Q: The target is the small subunit of assimilatory nitrite reductase [NAD(P)H] from Bacillales: MAFVEAGRKVFVANRNELTVGLGKKVEIEGRELALFMQEDGSVRVLDNKCPHKGGPLSEGIVSGNYVYCPLHDWKICMKTGSAQGGDQGNVACFTVKVEGDNIYVFI

The starting binder is a nanobody: EVQLVESGGGLVQPGGSLTLSCAASGFTVSSYIVAWYRQAPGKKRELVAGINPRAGTGYMDSVKGRFTISRDNAKNSVYLQMNSLRAEDTAVYYCAALVKPRREGLYWGQGTLVTVSS

Co-folded model of the target and the binder:
Amino acid sequence: MAFVEAGRKVFVANRNELTVGLGKKVEIEGRELALFMQEDGSVRVLDNKCPHKGGPLSEGIVSGNYVYCPLHDWKICMKTGSAQGGDQGNVACFTVKVEGDNIYVFI
Amino acid sequence: EVQLVESGGGLVQPGGSLTLSCAASGFTVSSYIVAWYRQAPGKKRELVAGINPRAGTGYMDSVKGRFTISRDNAKNSVYLQMNSLRAEDTAVYYCAALVKPRREGLYWGQGTLVTVSS
């Protein structure tokens, strides 16, 4: 017997709404999410609140696997949600499914 | 040395237009993401528009259809064309870029003030 603790699949955006390197904020069911499209077409979804002081990650600039928080010069790994450079803090990373042009997250 | 210098701000009536310029030195604007941010008094700095090396552009929702970001590689400059201006667009506008790997934070210009008022 297998227990599956599945989040619900929820539509958050169309791929055409994203531009590589620039974030998009989406509000779904009371959550603010930050969406980022990478150069290979893959999509990362994070909680929008920066670990320090809650700055909006969707308004940051992406370089490689990192997004740079616009309020303070902290960088966050989009693969892990972890602050870098000895800083402490994490943001939630969400599982993403892309079907055609539709982007879904599991919450 | 990386520098970003904004210009083109000023006083304009609602419904008017302005073009902001960001002159860059120390890096090639077509090789990096360059973006415009703005900060109104008492508010957090917010991303307005950005352009990536492949000329892909992105805009905050409230400015879509009114603002256009563009790049002139010969002048090593990025522009923000602002049309149909509203009072809520009043802010200091900053040009920003992330140029050097692993540098903490963004390179910022000094800003240019845009005031939209009757």
């Amino acid at each position: 017997m297998a227990f599956v603790e599945a989040g619900r699949k929820v539509f958050v955006a169309n791929r055409n709404e994203l531009t590589v390197g620039l974030g998009k904020k989406v509000e779904i069911e009371g959550r603010e999410l930050a969406l980022f499209m990478q150069e290979d077409g893959s999509v990362r979804v994070l909680d929008n609140k920066c670990p320090h002081k809650g700055g909006p990650l969707s308004e940051g600039i992406v370089s490689g696997n990192y997004v740079y928080c616009p309020l303070h010069d902290w960088k966050i790994c989009m693969k892990t949600g972890s602050a870098q450079g000895g800083d402490q803090g994490n943001v939630a990373c969400f599982t993403v499914k892309v079907e055609g042009d539709n982007i879904y997250v599991f919450i | 040395e990386v520098q970003l210098v904004e210009s083109g701000g000023g006083l304009v009536q609602p419904g008017g237009s302005l073009t902001l310029s960001c002159a860059a030195s120390g890096f090639t604007v077509s090789s990096y993401i360059v973006a415009w941010y703005r900060q109104a008094p008492g508010k957090k700095r917010e991303l307005v528009a950005g352009i990536n090396p492949r000329a892909g552009t992105g805009y905050m929702d409230s400015v879509k259809g009114r603002f256009t970001i563009s790049r002139d590689n010969a002048k090593n400059s990025v522009y923000l064309q602002m049309n149909s201006l509203r009072a809520e667009d009043t802010a200091v506008y900053y040009c920003a870029a992330l140029v050097k790997p692993r540098r903490e934070g963004l390179y910022w210009g000094q800003g240019t003030l845009v005031t939209v008022s009757s």

How does it sit on the target?

A: Numbering each chain sequentially, binder Ile33 in CDR1 and Leu98 and Leu106 in CDR3 gather around target Ile61, on a strand. In CDR2, Asn52 and Thr57 hydrogen-bond to a target loop at Val20 and Thr19, while framework Tyr37 and Leu47 hold target Glu59. All structures and binding effects here are computed, and only experiments could confirm them.

Q: What does L106F do in the first round?

A: The modelled interface improves greatly, and the mutation is kept. Leucine contacts only target Ile61, whereas phenylalanine also reaches Tyr68 and Pro70, and its backbone hydrogen-bonds to target Asp73. Binder Lys100 and Glu104 now engage target Tyr68, although Leu98 leaves target Ser63. The larger ring probably covers this hydrophobic patch more fully.

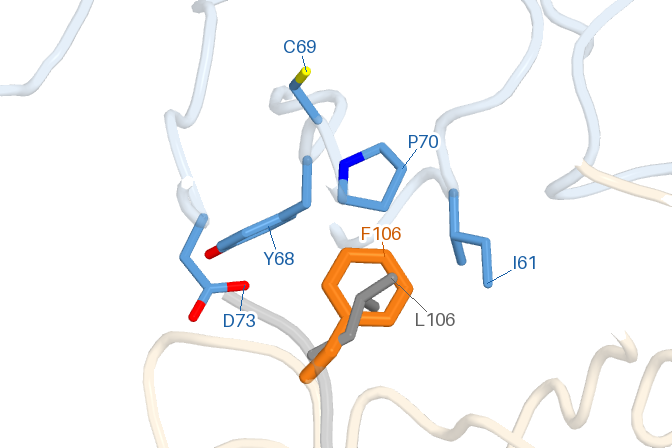
L106F, with the old side chain gray, the new one orange, and target residues including Ile61, Tyr68 and Pro70 blue. These views use one predicted model apiece and draw its polar contacts as dashes; a bond that most other predictions lack is treated as absent in the text.

Q: And R103S, also in CDR3?

A: It is predicted to bind far worse. Arginine only grazes target Asp73, and serine makes no lasting contact. Salt bridges appear elsewhere, but binder Lys100 and Glu104 lose their bonds to target Tyr68, so Arg103 may support the loop's shape.

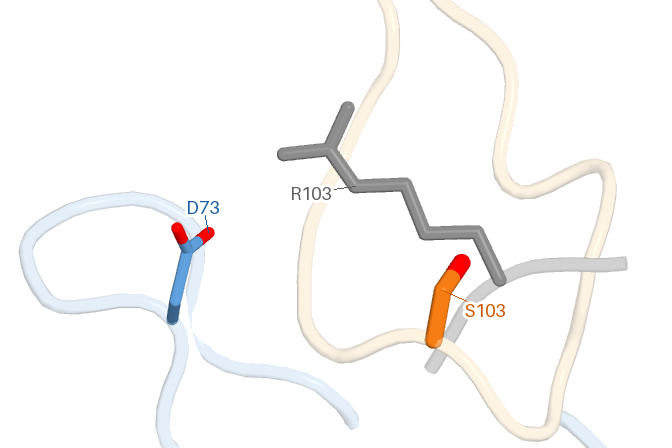
R103S beside target Asp73.

Q: What about F106Y?

A: This variant is predicted to bind more tightly and becomes the best design so far. The ring keeps its packing, and although the bond to target Asp73 goes, the new hydroxyl bonds to the backbone of target Ile61 and Tyr68, plausibly anchoring it.

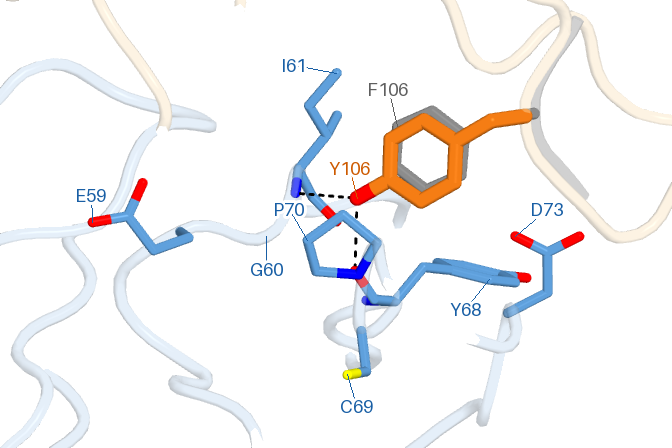
F106Y among target Ile61, Tyr68, Pro70 and Asp73.

Q: How does Y106R fare?

A: The modelled interface deteriorates sharply. No reliable pose emerges, so arginine's contacts are unknown. A flexible, charged side chain probably cannot replace the ring lying against target Ile61, Tyr68 and Pro70.

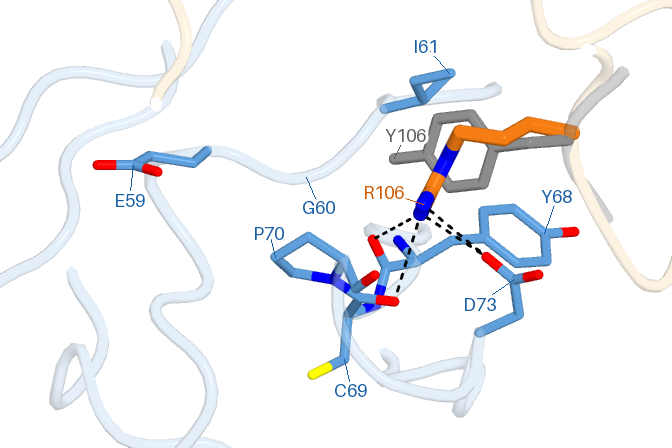
Y106R with target Ile61, Tyr68 and Pro70.

Q: What happens with K100F?

A: It is predicted to impair binding severely. In CDR3, Lys100 hydrogen-bonds to target Ser63 and Tyr68 and rests against the latter. Phenylalanine's side chain cannot make those bonds and finds no stable partner, which apparently outweighs removing a positive charge near target Lys75.

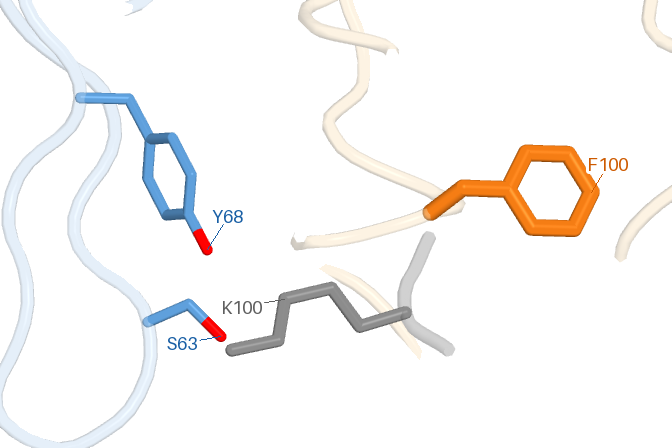
K100F near target Ser63 and Tyr68.

Q: And G58K, in CDR2?

A: The modelled interface improves, so Lys58 is carried forward with Tyr106. Glycine only brushes target Thr19 and Leu22. Lysine lies along target Leu22 and Gly23 and bonds to the backbone of target Gly23 and Ser58, suggesting that both its hydrocarbon stem and its amino tip help. Binder Ile33 also gains contact with target Leu22, and Tyr106 with target Cys69, while Lys100 loses its bond to target Ser63.

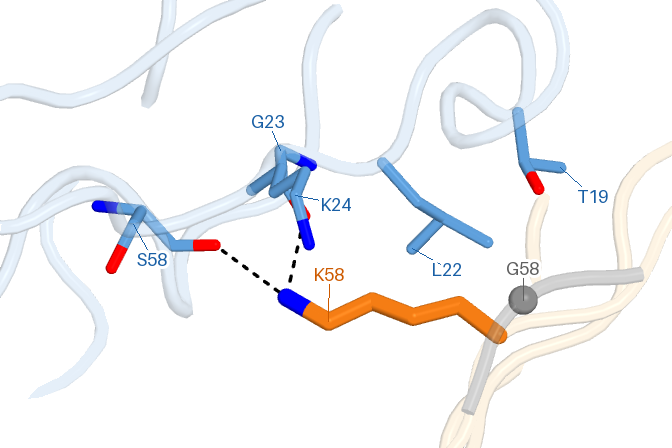
G58K with target Thr19, Leu22, Gly23 and Ser58.

Q: What does A35Y do?

A: Binding is predicted to be much weaker than for the best design so far. Ala35 in CDR1 lightly touches target Ile61, and the tyrosine variant cannot be placed with confidence. There may be no room for a ring.

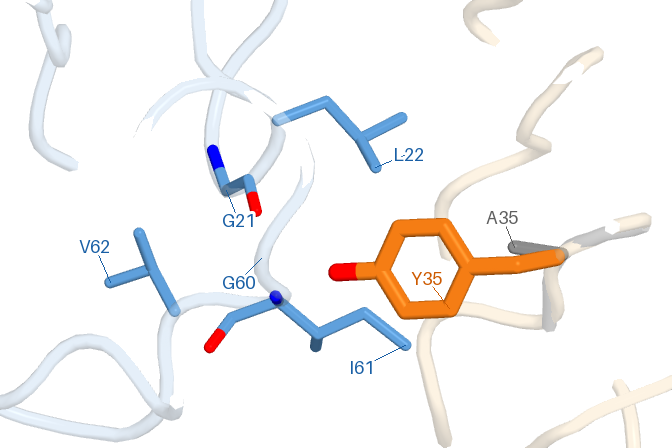
A35Y laid onto the earlier design's pose, near target Leu22, Gly60 and Ile61.

Q: How about R54N?

A: The variant is predicted to bind far worse. Arg54 in CDR2 forms a salt bridge with target Glu39, and with asparagine the pose becomes uncertain. A shorter, neutral side chain presumably cannot sustain that pairing.

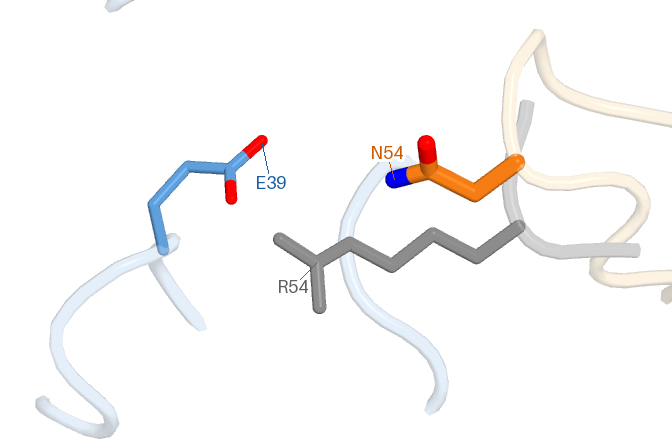
R54N beside target Glu39.

Q: And nearby N52I?

A: This mutation is predicted to impair binding greatly. Binder Asn52 hydrogen-bonds to the backbone of target Val20. Isoleucine has no polar side-chain group to do so, which may explain why no dependable pose is found.

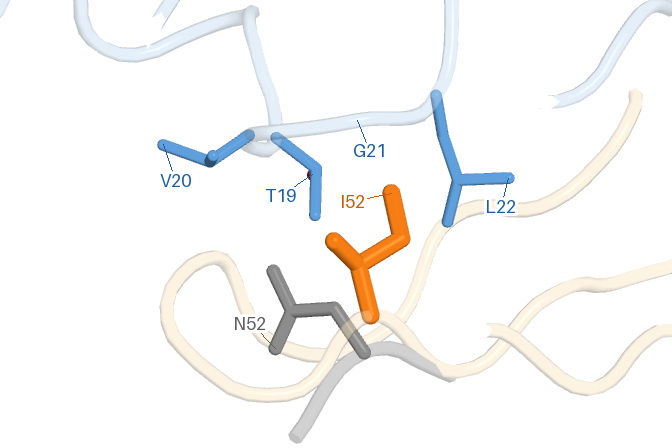
N52I superimposed on the earlier design's pose, by target Thr19 to Leu22.

Q: What comes of A96F?

A: The modelled interface deteriorates badly. Ala96, at the base of CDR3, just reaches target Ile61. The variant's placement is unresolved, but phenylalanine may crowd the residues around it.

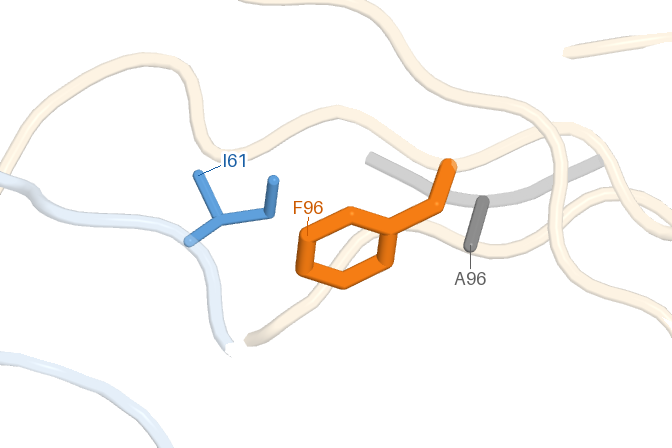
A96F next to target Ile61.

Q: What about E104L?

A: It is predicted to bind much more weakly. Binder Glu104 hydrogen-bonds to target Tyr68 and forms a salt bridge with target Lys75. Leucine touches that tyrosine but makes neither polar link, and binder Lys100 loses its hold on it too. Hydrophobic contact alone seems a poor substitute.

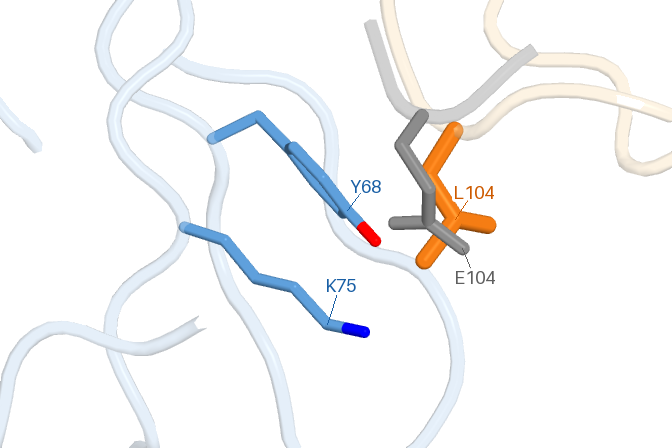
E104L with target Tyr68 and Lys75.

Q: And E104Y?

A: Predicted binding is far worse, with no trustworthy pose. Tyrosine can hydrogen-bond, but it is bulkier and lacks the negative charge that pairs with target Lys75, and either difference could matter.

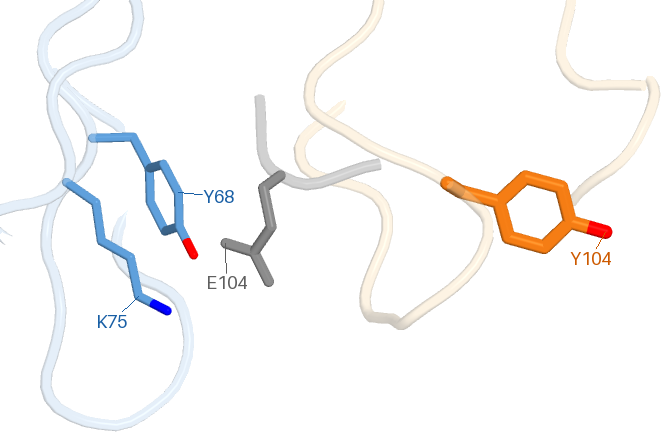
E104Y overlaid on the earlier design's pose, beside target Tyr68 and Lys75.

Q: How does L98E turn out?

A: The modelled interface deteriorates greatly. Binder Leu98 nestles against target Ile61 and Tyr68, whereas the glutamate variant has no clear placement. Burying a charge in that hydrophobic patch is probably costly.

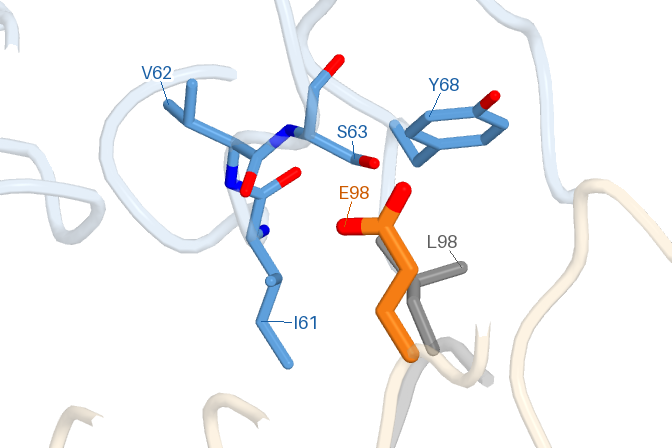
L98E laid onto the earlier design's pose, near target Ile61, Ser63 and Tyr68.

Q: What does G56N change?

A: The variant is predicted to bind much worse. Either residue at this CDR2 position only skims target Thr19, so the local contacts do not explain it. Elsewhere, binder Lys58 loses its packing against target Gly23, and Lys100 releases target Tyr68. Glycine may allow a backbone shape that the loop needs.

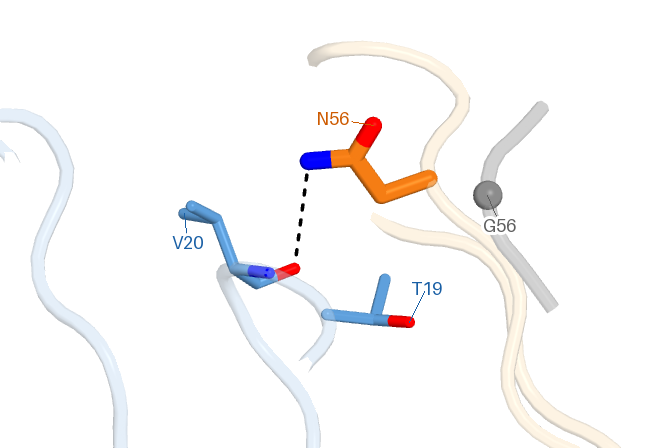
G56N near target Thr19 and Val20.

Q: What about E104W?

A: It is predicted to impair binding heavily and leaves the pose in doubt. Like leucine and tyrosine, tryptophan cannot reproduce glutamate's salt bridge to target Lys75, which suggests that charge matters more than bulk here.

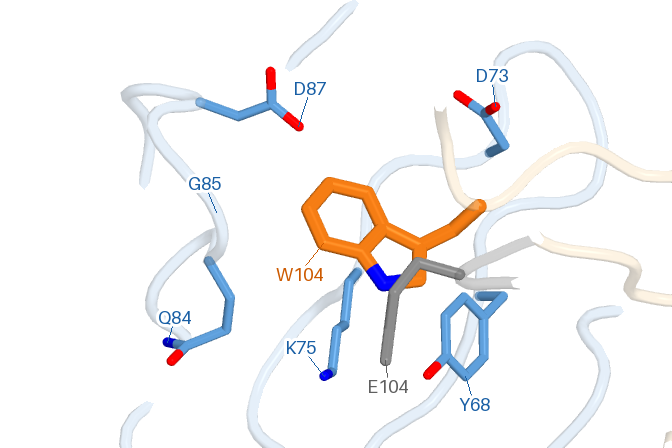
E104W with target Tyr68, Asp73 and Lys75.

Q: And T57Q?

A: Much weaker binding is predicted. The backbone bond from this CDR2 position to target Thr19 survives, yet binder Lys100, over in CDR3, loses contact with target Tyr68. The contacts do not show how the two are linked.

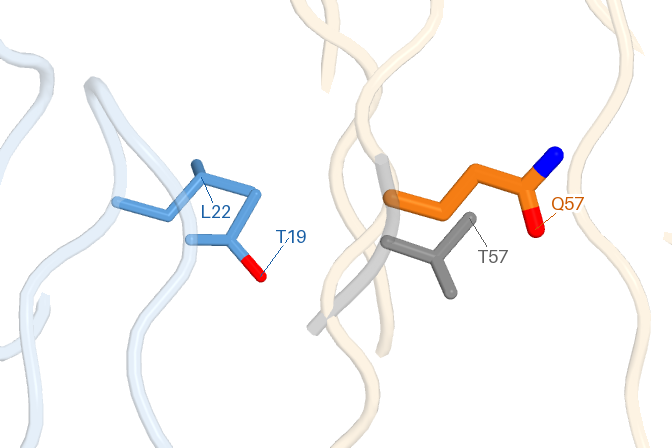
T57Q beside target Thr19 and Leu22.

Q: How does I33F fare?

A: The modelled interface deteriorates steeply. Binder Ile33 fits against target Gly21, Leu22 and Ile61, and phenylalanine yields no convincing pose. Its ring is probably the wrong shape for this junction of loop and strand.

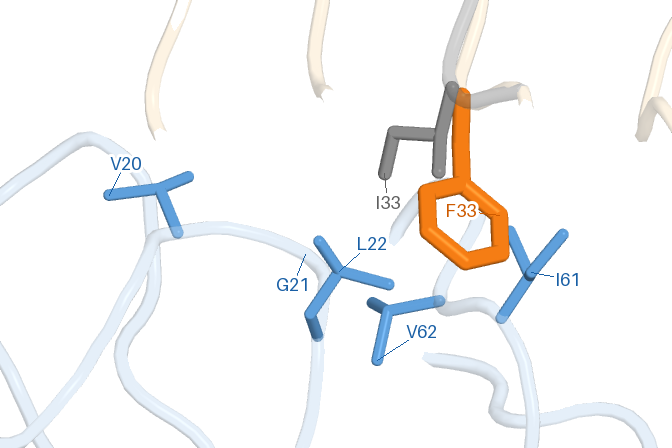
I33F superimposed on the earlier design's pose, with target Gly21, Leu22 and Ile61.

Q: Which design is best overall?

A: The one carrying G58K and L106Y, which has a confidently modelled interface and is predicted to bind far better than the start: EVQLVESGGGLVQPGGSLTLSCAASGFTVSSYIVAWYRQAPGKKRELVAGINPRAGTKYMDSVKGRFTISRDNAKNSVYLQMNSLRAEDTAVYYCAALVKPRREGYYWGQGTLVTVSS

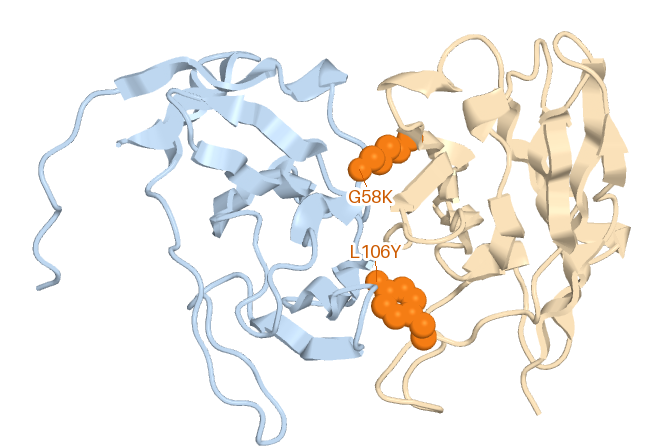
The whole final complex, with the target pale blue, the binder pale orange and the side chains that differ from the start as orange spheres.

Q: What does this target want from a binder?

A: The predictions favor hydrophobic cover around target Ile61, Tyr68 and Pro70, supplied by binder Ile33, Leu98 and an aromatic ring at 106, preferably tyrosine, which also bonds to the target backbone. Around that core they favor well-placed polar groups: binder Lys58 and Asn52 reaching the target backbone, Arg54 paired with target Glu39, Glu104 with target Lys75, and Lys100 bonded to target Tyr68. Framework Tyr37 and Leu47 hold target Glu59, though no round tests them.

They disfavor charged replacements at binder positions 98 and 106, large rings at 33, 35 and 96, and trading polar links for hydrophobic bulk. They also favor keeping binder Gly56, Thr57 and Arg103, a reminder that little direct side-chain contact does not make a position free to change.